The target was dihydrofolate reductase from Gammaproteobacteria.

Target sequence: MSIALIYARSRNYCIGVDGDLPWRLPAEFAFFKQTTLGSAVIMGRKSYEDHNSELPDRLNIVVTRQPDYTPVPGVRVADSLVAALALARDQGKPVFVIGGVGLFREAMPLADTVFETIVEADIEGDTFVDAFDFSGWGSERVLQHDVDAKHRYAFTAYRHSRPTSHSSKSR

Starting nanobody (VHH), numbered sequentially along the chain: QVQLQESGGGLVQPGGSLRLSCAASGSSIRFYRMGWYRQAPGKQRELVAAISRSGSTRYADSVKGRFTISRDNAKNTVYLQMNSLKPEDTAVYYCTARKTYEMEEYWGQGTQVTVSS

Predicted starting complex, target first:
Amino acid sequence: MSIALIYARSRNYCIGVDGDLPWRLPAEFAFFKQTTLGSAVIMGRKSYEDHNSELPDRLNIVVTRQPDYTPVPGVRVADSLVAALALARDQGKPVFVIGGVGLFREAMPLADTVFETIVEADIEGDTFVDAFDFSGWGSERVLQHDVDAKHRYAFTAYRHSRPTSHSSKSR
Amino acid sequence: QVQLQESGGGLVQPGGSLRLSCAASGSSIRFYRMGWYRQAPGKQRELVAAISRSGSTRYADSVKGRFTISRDNAKNTVYLQMNSLKPEDTAVYYCTARKTYEMEEYWGQGTQVTVSS
């Protein structure tokens, strides 16, 4: 079972303002959708409630310790990241952790891949992702998009792959 | 798909108050981030207020402290309470609905607010 993080951040690591994205970038949204389609998407309660909804064609899992939490129909609940990962495994789904900040931080040690979009902007916002250290990871640019009529900011999406002590043996 | 209908606009004197309502049909607003935009004659449409599914709010600087957005998911309705109205608040006000991970936005037809003595 693969475990990935996916996020888009500004140059100054902003990922949100007032419970919303700081931008509207159609090509970045399309990349997010294409990359996560058919997977399990795992999110914290605040992210689910503030700026994420049930994402179609994906197994949606909300992590919360609140008892009897009742999201919209079709959304699953787990009381921990470990429980959410077990649920995704039982359903045979690869995992994307899609936010928020606390869940990114908790999942980072477990992730084999990070999809990081860097939006070429400095944003005054209120929600920031950690500056994770990808030293020693394999990094690949998977999408680049310039400013155009529908995109106020340029962006570049990267796939960072964790080196493992065992991966060279099998392939 | 959600359909939105605004009401509660009208003529009001400076310093007065109005409450706008946005009735939704076709879908529950509990799935959406809701908002109010306005457009004055000859100006670009601007965000006035937004409210997330969890109730987090955002306001344009020009209306902070005077306007309050709220939602009632049970009535499938969003409100904009407008106090201390000024002539520069004169505009057509539009209700909007969107989801963070969808590019489509749904808009009402608008309601006119006129602030004049």

All structures and binding effects here were predicted by computation, not measured at the bench.

## Step 1

According to the model, Ser54→Arg in the binder's CDR2 plus Thr100→Tyr in CDR3 likely had no real effect on binding. Neither the starting design nor this variant could be placed reliably on the target, leaving no contacts to interpret. The starting design remained the template, the best design so far.

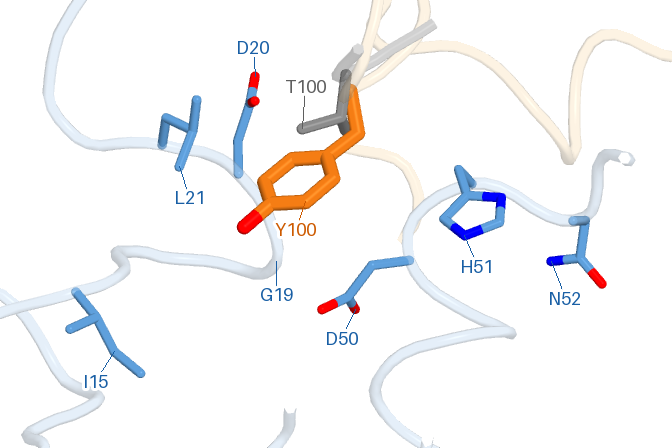
Thr100→Tyr near target Asp20, Leu21 and His51, with the old side chain gray, the new one orange and target residues blue. In every panel, a dashed line is a polar contact in that particular model; the text follows the consensus of the predictions, so the two can differ.

## Step 2

With Ser54→Lys alone, predicted engagement with the target was about the same. A second long, positive side chain at this position left the binding mode unresolved, and the template stayed.

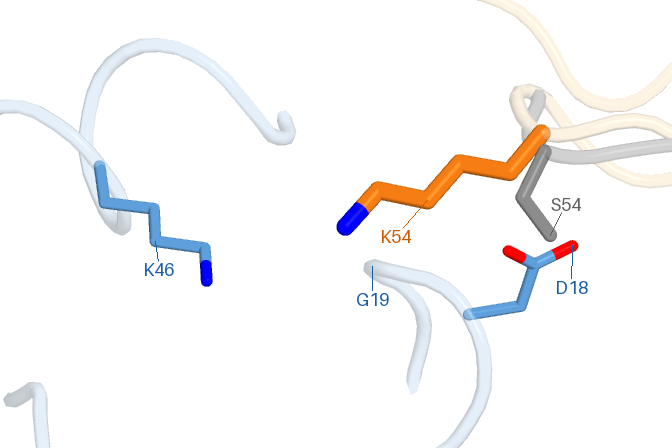
Ser54→Lys with target Asp18, Gly19 and Lys46.

## Step 3

The Glu102→Asp variant's computed affinity was roughly maintained. This CDR3 edit shortened the side chain while keeping its negative charge. Placement remained uncertain, and the edit was set aside.

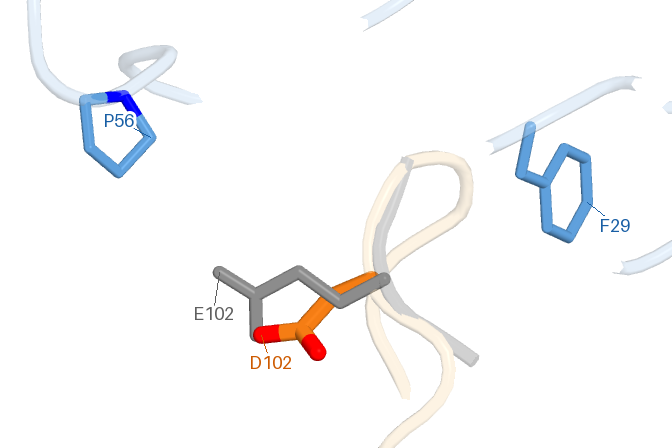
Glu102→Asp with target Phe29 and Pro56.

## Step 4

Arg33→Thr, in CDR1, was predicted to underperform the template. It removed a long, positive side chain, but with neither design reliably docked, no particular contact could be blamed. Arg33 stayed.

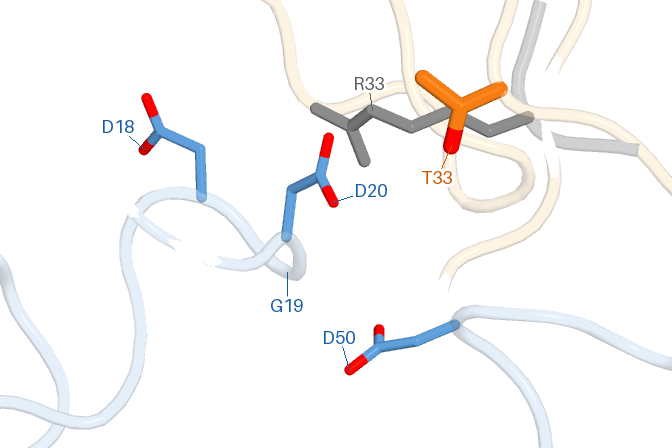
Arg33→Thr with target Asp18, Asp20 and Asp50.

## Step 5

Upon Arg33→Lys and the CDR2 edit Arg53→Ala, the modelled complex formed more readily. A credible binding mode emerged. Binder Lys33 lay against target Asp20, formed a salt bridge with it, and hydrogen-bonded to the backbones of Gly19 and Asp50. Binder Ala53 only grazed target Glu49 and Asp50.

Lysine suited the acidic surroundings, while removing the bulky arginine may have let CDR2 approach the target. This step could not separate the two effects. Both edits entered the template.

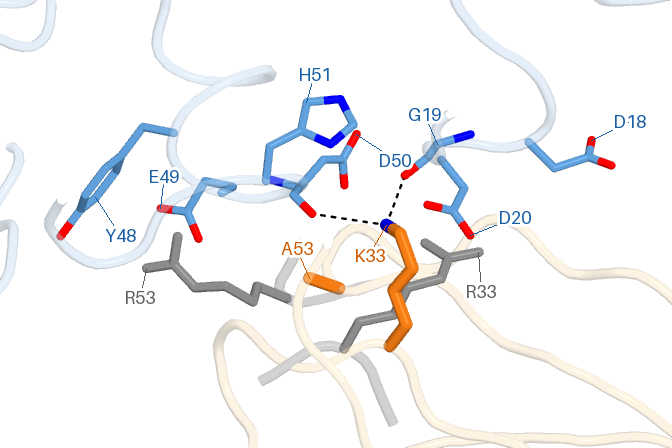
Arg33→Lys and Arg53→Ala with target Gly19, Asp20, Glu49 and Asp50.

## Step 6

By the model's account, Ser54→His with Ser56→His likely diminished binding. In the template, binder Ser54 hydrogen-bonded to target Asp50 through both backbone and side chain, and Ser56 brushed target Asp18 and Gly19. With two histidines, the binder no longer had a dependable placement. The rings may have crowded CDR2, though either could have been responsible. Both serines stayed.

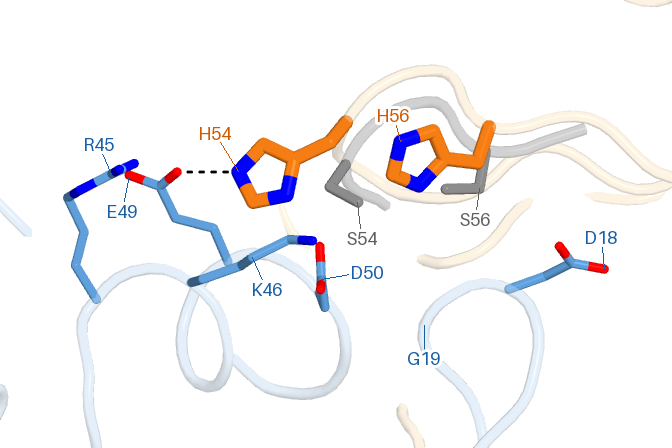
Ser54→His and Ser56→His with target Asp18, Gly19, Lys46 and Asp50.

## Step 7

When the binder took on Thr100→Ser, its predicted engagement was greatly enhanced. Threonine had rested against target Leu21 and His51 and hydrogen-bonded to His51. Serine kept that bond and added others to target Asp20 and the backbone of Asp50. Losing the methyl group probably freed the hydroxyl to fit among these polar partners. This variant became the template.

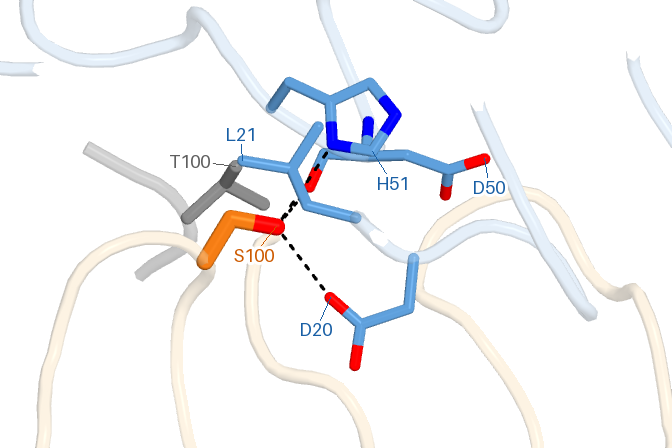
Thr100→Ser with target Asp20, Leu21, Asp50 and His51.

## Step 8

The Phe31→Ser variant's predicted affinity fell sharply. The CDR1 phenylalanine had nestled against target Tyr48, Glu49, Ser53 and Val72. Serine made only glancing contact with target Ser53, and the binder adopted a different pose. The broad ring apparently served as an anchor that a small polar group could not replace, so Phe31 was retained.

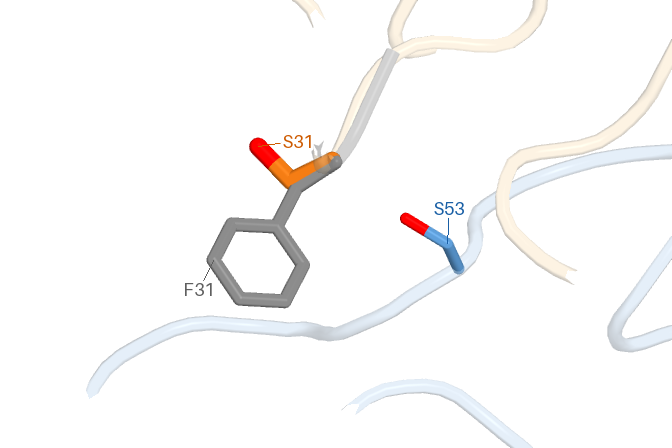
Ser31 from the Phe31→Ser edit, with target Ser53.

## Step 9

Ser52→Tyr in CDR2 with Tyr101→Val in CDR3 fell short of the template in the prediction. Binder Ser52 had touched target Gly19 and hydrogen-bonded to Asp50; tyrosine leaned on Asp20 and Asp50 and bonded to Asp20 instead. Binder Val101 kept the old tyrosine's contact with target Phe29 but traded Leu21 for His51, including a backbone hydrogen bond.

The pose shifted. Binder Arg30 gained a salt bridge to target Glu49 but lost its bond to the Thr70 backbone, and binder Lys33 lost its salt bridge to Asp20. The new contacts apparently did not compensate, and neither edit was kept.

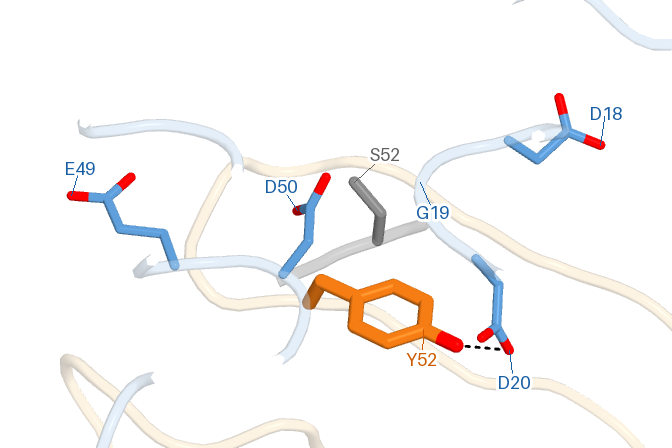
Ser52→Tyr with target Gly19, Asp20 and Asp50.

## Step 10

Upon Arg30→Phe in CDR1 and Glu102→Leu, the computed complex formed far less readily. Binder Phe30 met target Pro73 but could not reproduce arginine's hydrogen bond to the Thr70 backbone. Binder Leu102 settled against target Leu55 and Pro56, whereas glutamate had just skimmed Arg24.

These hydrophobic contacts came with a shifted pose, in which binder Phe31 left target Tyr48 and Glu49 and the Lys33 salt bridge broke. That disruption probably outweighed the gains, and the template was unchanged.

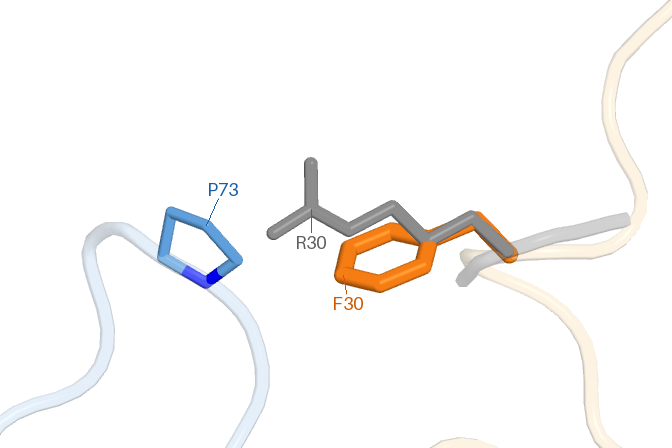
Arg30→Phe with target Pro73.

## Step 11

The model indicated that Phe31→Leu likely weakened binding greatly. Leucine reached the same four target residues as phenylalanine, so its partners alone did not explain the drop. Elsewhere, a few contacts formed, but salt bridges from binder Arg58 to target Asp18 and from binder Lys99 to target Glu54 disappeared. Taken with the serine result, this suggested that the flat aromatic ring mattered beyond simple hydrophobicity. Phe31 stayed.

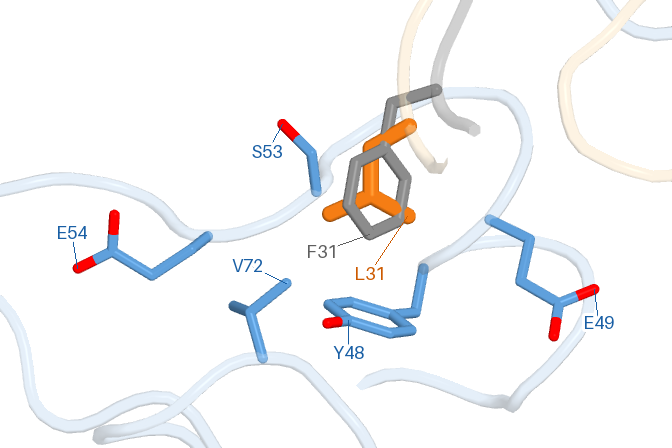
Phe31→Leu with target Tyr48, Glu49, Ser53 and Val72.

## Step 12

With Ser54→Asp, the binder's expected engagement was severely impaired. Serine had sat against target Lys46 while hydrogen-bonding to Asp50; the aspartate variant had no trustworthy pose. A carboxylate beside target Glu49 and Asp50 was plausibly repelled, despite the nearby lysine. Positive residues here had not helped the starting design either, consistent with a preference for a small, neutral hydrogen-bond donor. The edit was dropped.

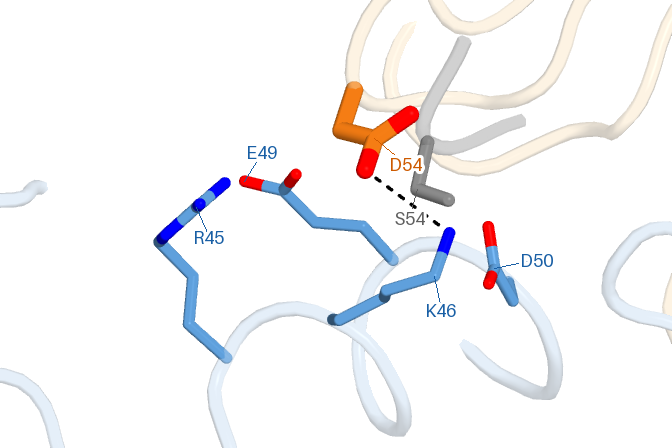
Ser54→Asp with target Arg45, Lys46, Glu49 and Asp50.

## Step 13

The Ala53→Lys variant's modelled affinity decreased steeply. Binder Ala53 had fitted against target Glu49, with its backbone hydrogen-bonded to Asp50. Although lysine's charge complemented those acids, the variant could not be docked with confidence, echoing the designs with Arg53. Space seemed to matter more than charge, and alanine stayed.

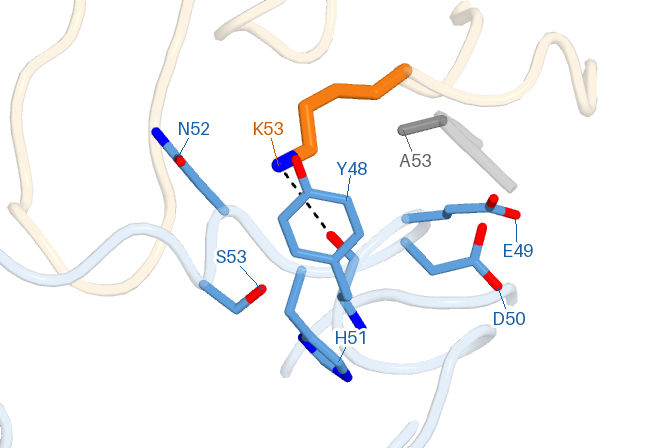
Ala53→Lys with target Tyr48, Glu49 and Asp50.

## Step 14

Ala53→Tyr with Tyr101→Phe was computed to perform far below the template. Binder Tyr53 lost alanine's contacts and reached target Tyr48, Asn52, Pro71 and Val72, with hydrogen bonds to Tyr48, Asn52 and Tyr69. Binder Phe101 kept target Leu21 but exchanged Phe29 for His51, Leu55 and Ile98.

The pose moved, pulling binder Phe31 off target Tyr48 and Glu49 and breaking the Arg30 bond to Thr70. Tyr53 may have competed for Phe31's patch, though its effect was not isolated. Neither edit was carried forward.

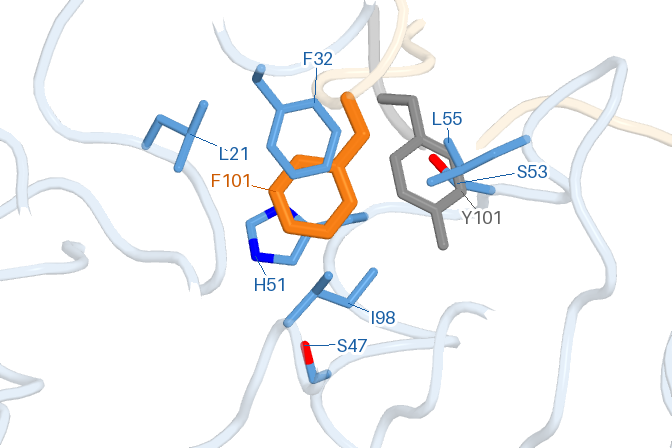
Tyr101→Phe with target Leu21, His51, Leu55 and Ile98.

## Step 15

Upon Lys33→Arg, the predicted complex formed more readily. Arginine preserved lysine's close contact and salt bridge with target Asp20 and added a hydrogen bond to the Asp18 backbone, probably through its broader guanidinium group. Binder Tyr101 also gained contact with target His51. The edit was kept. Because it restored the original residue, it suggested that Arg53→Ala had been the useful part of step 5.

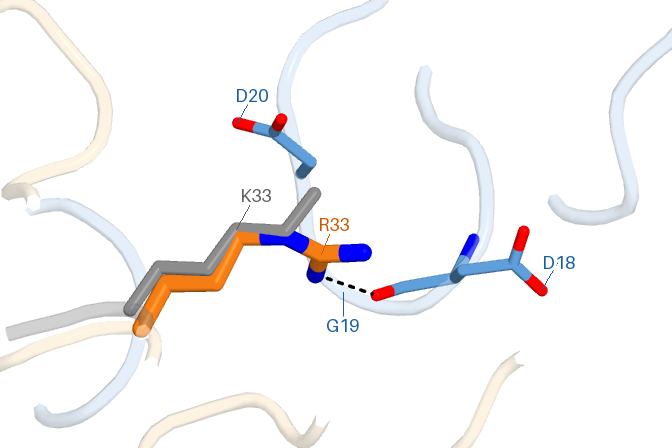
Lys33→Arg with target Asp18, Gly19 and Asp20.

## What the predictions favored

The step 15 design was best overall, with a confidently modelled interface and far better predicted binding than the start. It differed only by Arg53→Ala and Thr100→Ser.

Final sequence: QVQLQESGGGLVQPGGSLRLSCAASGSSIRFYRMGWYRQAPGKQRELVAAISASGSTRYADSVKGRFTISRDNAKNTVYLQMNSLKPEDTAVYYCTARKSYEMEEYWGQGTQVTVSS

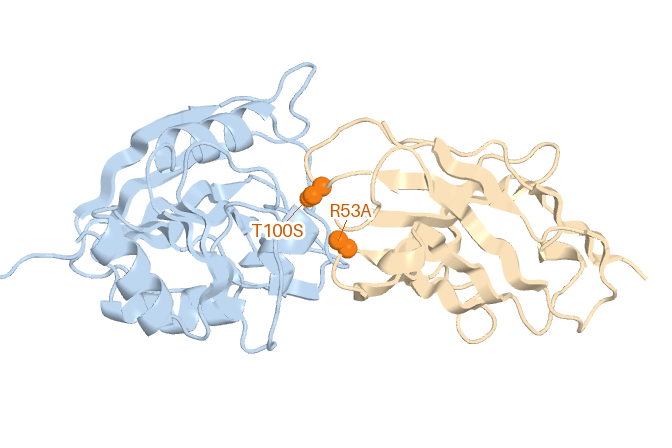
The final complex, with the target pale blue, the binder pale orange and side chains differing from the start as orange spheres.

The predictions favored positive side chains facing the target's acidic loop residues: binder Arg33 and Arg98 at Asp20, Arg58 at Asp18, and Lys99 at Glu54. Only position 33 was varied among these, and arginine did best.

Around target Glu49, Asp50 and His51, they favored small residues: alanine at binder position 53 and hydrogen-bonding serines at 52, 54 and 100. Aromatic rings flanked these, with binder Phe31 against target Tyr48 and Val72, and binder Tyr101 against target Leu21, Phe29 and His51. Binder Arg30 held the target's Thr70 backbone, although positions 30, 52 and 101 were changed only in paired edits.

The changes to avoid, by these predictions, were bulk at binder position 53, negative charge at 54, loss of the ring at 31, and new contacts gained at the cost of dislodging Phe31 or the salt bridge to target Asp20.